Side-chain edits in a minibinder against Npun_R4552

A lysine at the start of a target strand marked this site, offering both a charged tip for a salt bridge and a hydrocarbon stem to lean against. The target was the cyanobacterial UPF0367 protein Npun_R4552, and the binder was a 74-residue minibinder. All structures and effects on binding here are a prediction model's presumably reasonable guesses, not measurements.

Target sequence: MFTIDLSIRNTAFPISVQRKSAEDAEAVYQLILAAIRSGNPDIVELKCEGKTEKKIAVRASEISGVQIVQKDGTTPGGGRPPGFFAVAAE

Starting binder: SEAEAVDREFLREMRLMLAAAVKSGAIEYMEYRFRGRTVRFNFPPFRPGDFAAGRRQFRAQRREMRRFLAAAAQ

Folding the sequences together gives this model.
């Protein structure tokens, strides 16, 4: 399962969608990059194929970053552990 | 705990996404599917910093979200 994380201008909460294959996730990533660069399309429709079935229409001009993160299925719960800052605080 | 835990996690995600969508103005719409039901939230533009309008929209959409989950659970 591959997660595409979007950073949005003026919000701390990232938007994520999940795709099942690396090839499809890369295609979606490149589509988002092209939309950011060109402003066309001005609205990018993204479908999530993960645990939460959702579709979001995001204004390309508001996307401040995009990345692909792979989860290999060994992480329990499928969520990101909260420990990044907790580990740093120790 | 099994069915209720899934419902709580789904509700938490929807609530966070609704708040982010209203706050940022970056989302045109969101569509969720849960237990064979589909709901769509549209986010008409409003002036940034008009917190009263944003709170009204958020409350209205949260009521719709709860209605949707109640229908899907029953």
């Amino acid at each position: 399962m591959f997660t595409i994380d979007l950073s949005i201008r003026n919000t701390a909460f990232p938007i994520s969608v999940q795709r099942k294959s690396a090839e499809d996730a890369e295609a979606v990533y490149q589509l988002i990059l092209a939309a950011i660069r060109s402003g066309n399309p001005d609205i990018v429709e993204l479908k999530c194929e993960g645990k939460t079935e959702k579709k979001i229409a995001v204004r390309a001009s508001e996307i401040s970053g995009v990345q692909i993160v792979q989860k290999d299925g060994t992480t329990p719960g499928g969520g990101r552990p909260p420990g990044f800052f907790a580990v740093a605080a120790e | 705990s099994e069915a209720e835990a899934v419902d709580r996690e789904f509700l938490r995600e929807m609530r966070l996404m609704l708040a982010a969508a209203v706050k940022s103005g970056a989302i045109e719409y969101m569509e969720y599917r849960f237990r064979g039901r589909t709901v769509r939230f549209n986010f008409p533009p409003f002036r940034p910093g008009d917190f009263a309008a944003g709170r009204r929209q958020f409350r209205a959409q949260r009521r719709e979200m709860r209605r949707f989950l109640a229908a899907a659970a029953q």

The binder's first strand paired with the target backbone at E53, K55 and A57, while its first helix lay against target T11, F13, T52 and that lysine, K54. Each design was made from, and compared with, the best so far, called the reference.

Design 1 changed A to D at position 19, and the predicted interaction was unaffected. Neither residue at this first-helix position held a steady target contact. Binder R33 lost its salt bridge to target E53 at no apparent cost, and the start remained the reference.

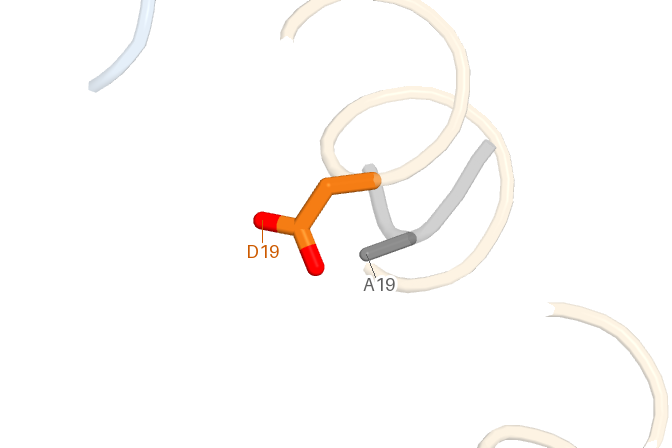
A to D at position 19, with the old side chain gray and the new orange; target residues, blue in close-ups, are too distant to appear. Each close-up shows one of several predicted models, with close polar atoms joined by dashes; the text counts only contacts that most of the models share.

Carrying D to F at position 7, design 2 was predicted to be a far stronger binder and became the reference. Neither side chain steadily touched the target. Further along the first helix, however, E9 gained a hydrogen bond to target T52 and a salt bridge to K54, and binder E13 reached the backbone of target F84, while some packing on target T52 and I15 disappeared. The phenylalanine may have acted indirectly, by changing how the helix sat.

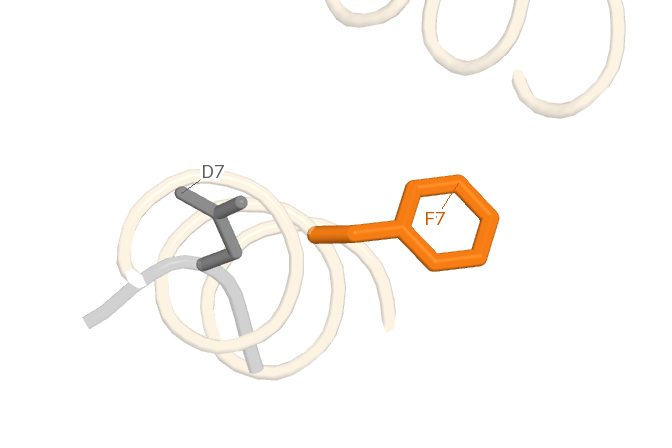
D to F at position 7, with the old binder overlaid on the new pose and no target residue near enough to draw.

When design 3 changed Y to W at position 29, modelled binding was comparable, and the edit was dropped. On the first strand, tryptophan gave up the hydrogen bond to target E45 but still covered E45, K55 and A57, and added I56. This suggested that the ring mattered more than the hydroxyl.

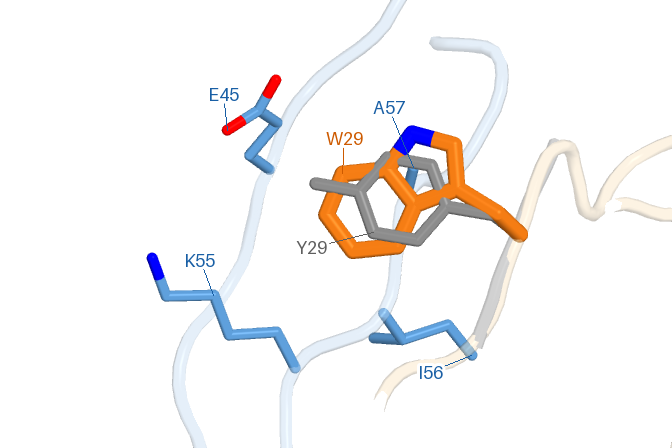
Y to W at position 29, beside target E45, K55, I56 and A57.

In design 4, E to D at position 13 and Q to F at position 57 raised predicted affinity, and both were carried forward. The shorter acid kept the salt bridge to target K54 but let go of F84 and F85, while binder V6 settled against target T52. Position 57, in the second helix, had no steady contact before or after. Neither edit could be credited alone.

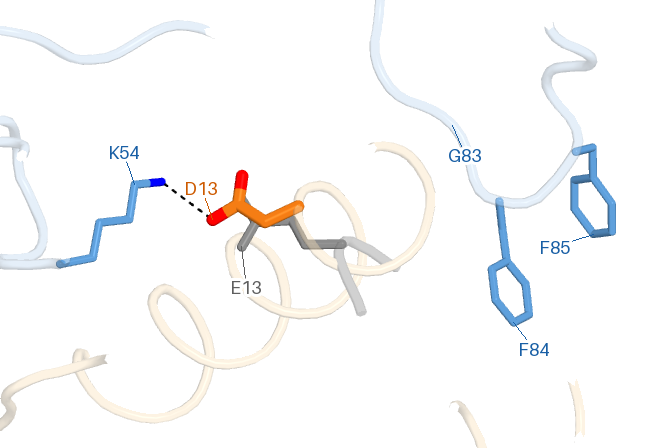
E to D at position 13, with target K54, G83, F84 and F85.

With F to M at position 58, design 5 was expected to engage the target about as well as the reference, which stayed. Neither side chain at this second-helix position made a lasting target contact.

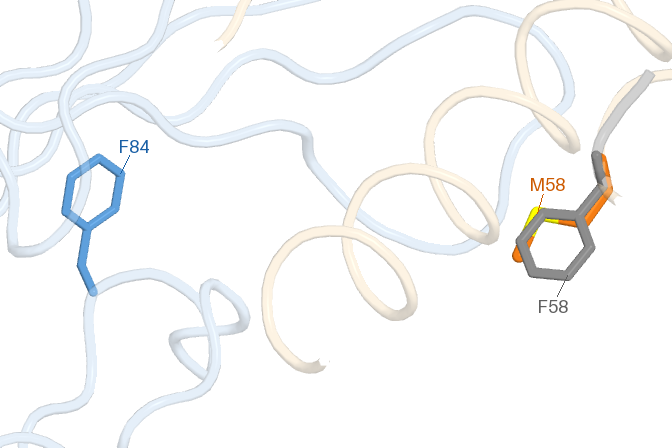
F to M at position 58, near target F84.

Design 6, R to M at position 15, left the computed interaction about the same and was not kept. Neither residue at this first-helix position had a steady partner on the target, so the charge was probably dispensable.

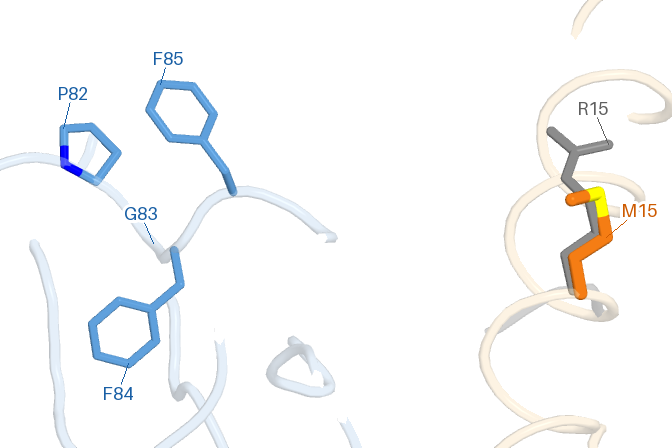
R to M at position 15, near target P82 through F85.

Carrying M to L at position 17 and A to Y at position 26, design 7 was a far weaker binder in the prediction. Binder M17 had rested on target I15 and I56, whereas leucine met F84 and F85. In the loop before the first strand, tyrosine kept alanine's contacts with target R59 and E62 and added I8, T11, I15 and V58. Crowding by the ring or loss of the methionine's packing could each have been responsible.

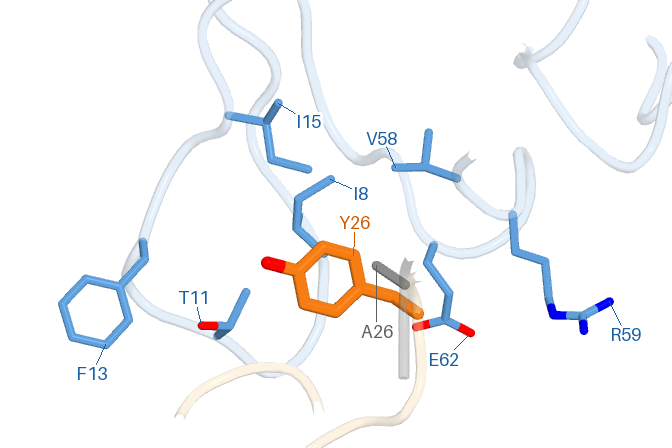
A to Y at position 26, among target I8, T11, F13, I15, V58, R59 and E62.

When design 8 combined L to A at position 16 with E to R at position 28, predicted binding was comparable, and the reference stood. Alanine lost the helix's contact with target F13. On the strand, arginine replaced a salt bridge to target R59 with a like charge, yet kept the packing on I43 and A57 and the backbone bond to A57. Those retained contacts may have mattered more than charge.

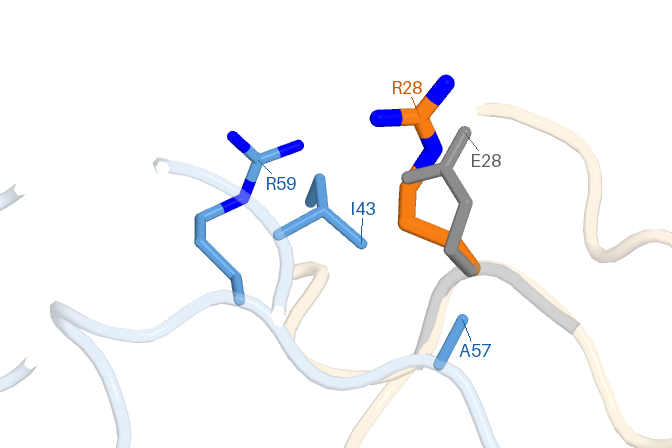
E to R at position 28, with target I43, A57 and R59.

In design 9, E to T at position 9 and E to L at position 31 compromised predicted affinity. Threonine touched target T52 but lost the hydrogen bond to it and the salt bridge to K54. Leucine, on the strand, kept the backbone bond to target K55 and added packing there. The lost polar contacts were a plausible cause, though leucine could also have contributed.

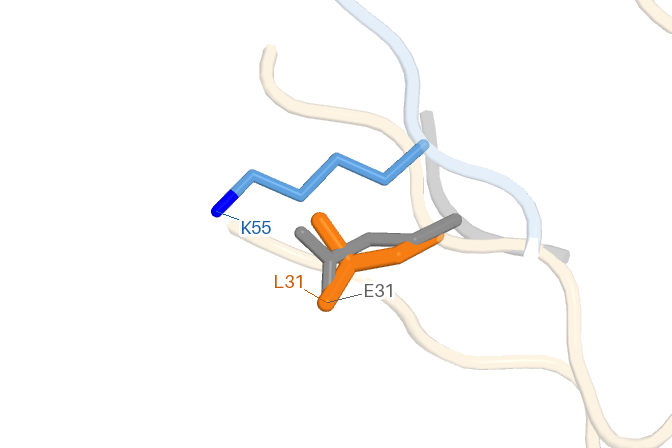
E to L at position 31, beside target K55.

With Y to D at position 32, design 10 engaged the target far worse in the model. This strand tyrosine had lain against target T52 and K54. Aspartate instead formed a hydrogen bond and a salt bridge with them, while binder E9 lost its bond to target T52. Exposed polar pairs compete with water, and these probably could not repay the loss of the ring's packing.

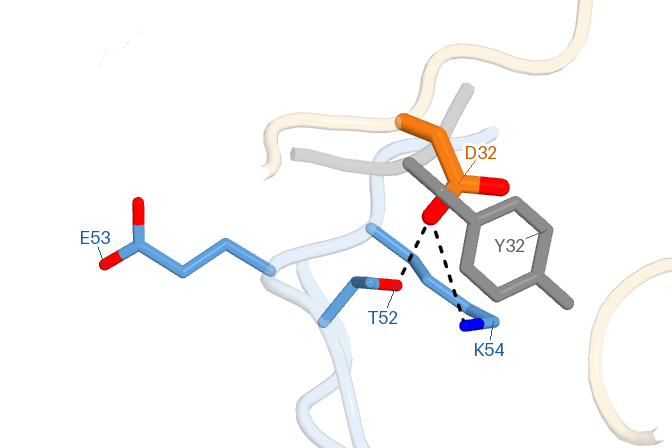
Y to D at position 32, with target T52, E53 and K54.

Design 11, R to E at position 15, left the predicted interaction essentially unchanged and was set aside. Glutamate found no steady target contact either, which fitted the tolerance of a reversed charge.

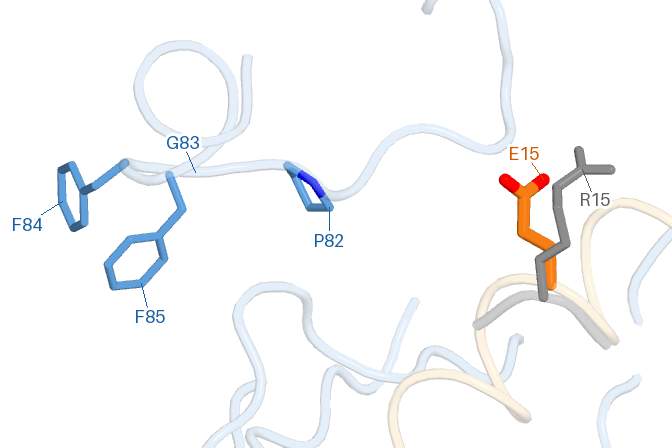
R to E at position 15, near target P82 through F85.

Carrying M to Y at position 30 and F to Y at position 58, design 12 was expected to bind more weakly. The strand methionine had only grazed target K55 and I56, and tyrosine packed against I56, while position 58 still lacked a steady contact. These contacts did not explain the decline.

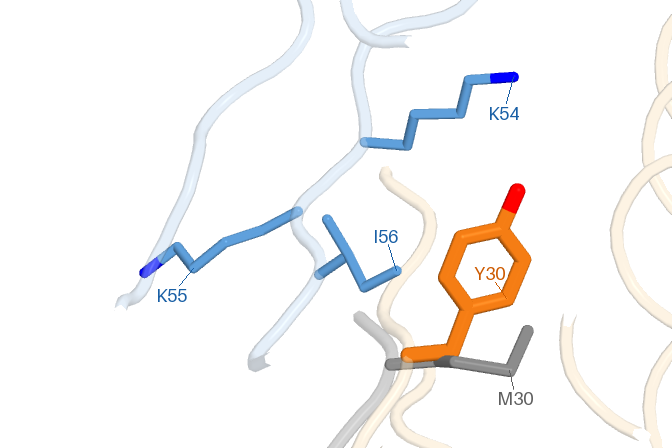
M to Y at position 30, with target K54, K55 and I56.

When design 13 changed E to Y at position 31, computed binding was poorer. Tyrosine kept the backbone bond to target K55 and leaned on that lysine, while binder Y29 lost its own contact with it. The new ring may have competed with its neighbour for the same surface.

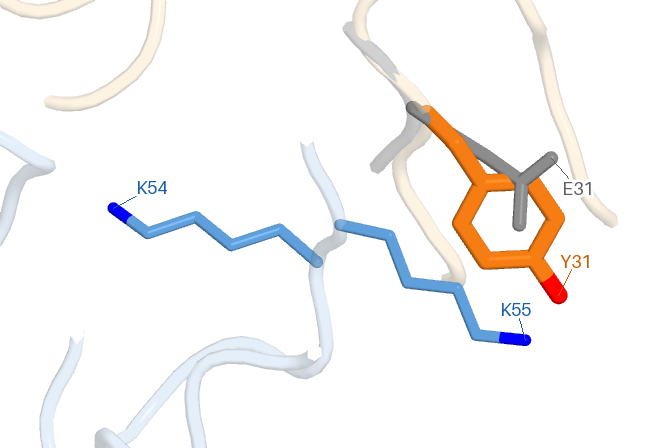
E to Y at position 31, beside target K54 and K55.

In design 14, Y to G at position 29 lowered predicted affinity. The backbone bond to target A57 survived, but the hydrogen bond to E45 and the packing on E45, K55 and A57 vanished. Since tryptophan had managed without that hydrogen bond, lost packing and glycine's flexibility were the likelier causes.

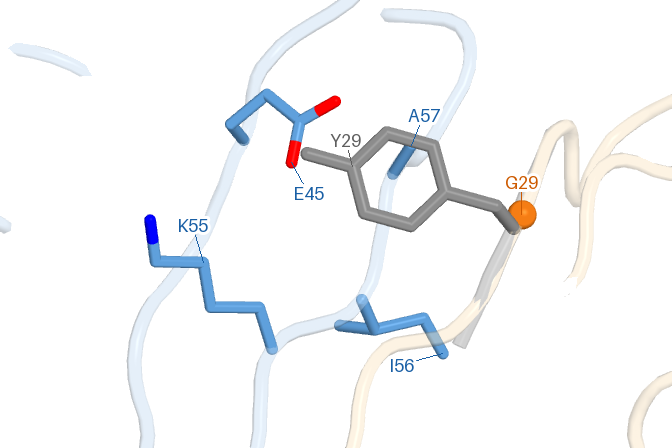
Y to G at position 29, with target E45, K55, I56 and A57.

With R to V at position 15 and E to Q at position 31, design 15 was predicted to engage the target about as well as the reference and did not replace it. Valine made no steady contact, and glutamine preserved the backbone bond to target K55. Position 31 apparently did not need a negative charge.

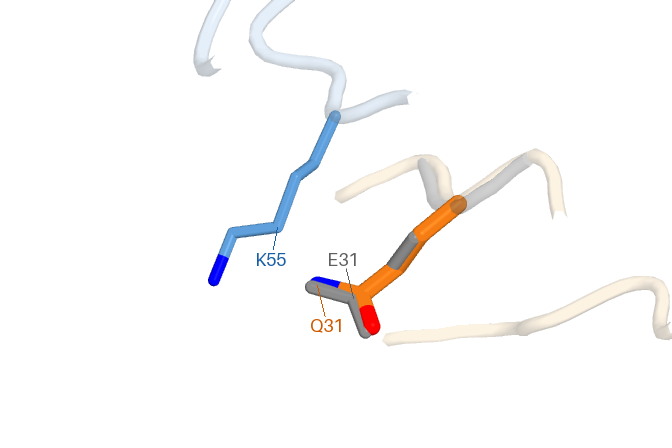
E to Q at position 31, beside target K55.

Design 16 changed A to D at position 19 again. The modelled interaction was favoured, and this became the reference. Where alanine had made no steady contact, aspartate brushed target T11, and binder K23 came to rest on T11 too. The acid may have steadied that lysine one helical turn away. The same edit had been neutral in design 1, so its value seemed to depend on the edits adopted since.

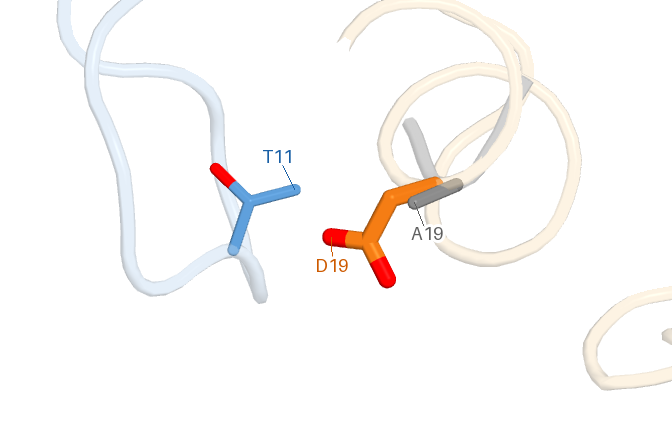
A to D at position 19, near target T11.

Carrying Y to V at position 29 and R to E at position 33, design 17 was predicted to be a far weaker binder. It could not be placed reliably on the target, so its contacts were unknown. Valine removed the ring that had covered target E45, K55 and A57, and glutamate put an acid where arginine had lain against target E53. Either could have hurt.

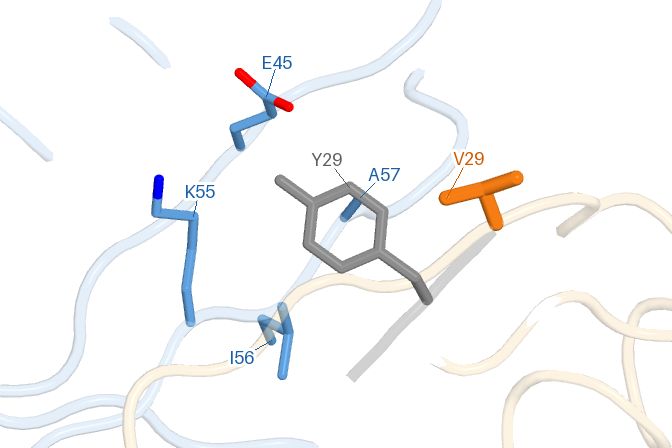
Y to V at position 29, overlaid on the earlier design's pose, with target E45, K55, I56 and A57.

The best overall was design 16, with a confidently modelled interface and far better predicted binding than the start. It carried D to F at position 7, E to D at position 13, A to D at position 19 and Q to F at position 57.

Final binder: SEAEAVFREFLRDMRLMLDAAVKSGAIEYMEYRFRGRTVRFNFPPFRPGDFAAGRRFFRAQRREMRRFLAAAAQ

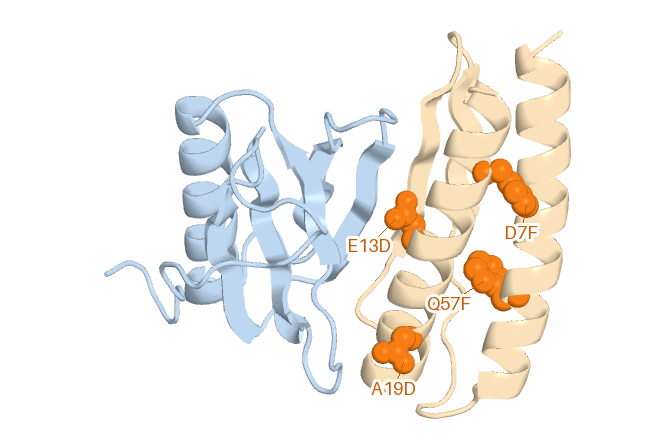
The final complex, with the target pale blue, the binder pale orange and side chains that differ from the start as orange spheres.

The predictions favoured a binder strand, positions 28 to 33, paired with the target backbone. It did best with an aromatic ring at 29 over target E45, K55 and A57, tyrosine at 32 against target T52 and K54, and glutamate or glutamine at 31. On the helix, they favoured acids at 9 and 13 facing target K54, phenylalanine at 7 despite its lack of direct contact, and, in that setting, aspartate at 19. Position 15 tolerated every replacement tried.

They disfavoured removing the ring at 29 or 32 and adding one at 31. Paired edits also argued, less directly, for keeping binder M17, A26, M30 and R33. An extra contact or salt bridge was not, by itself, a reliable sign of better predicted binding.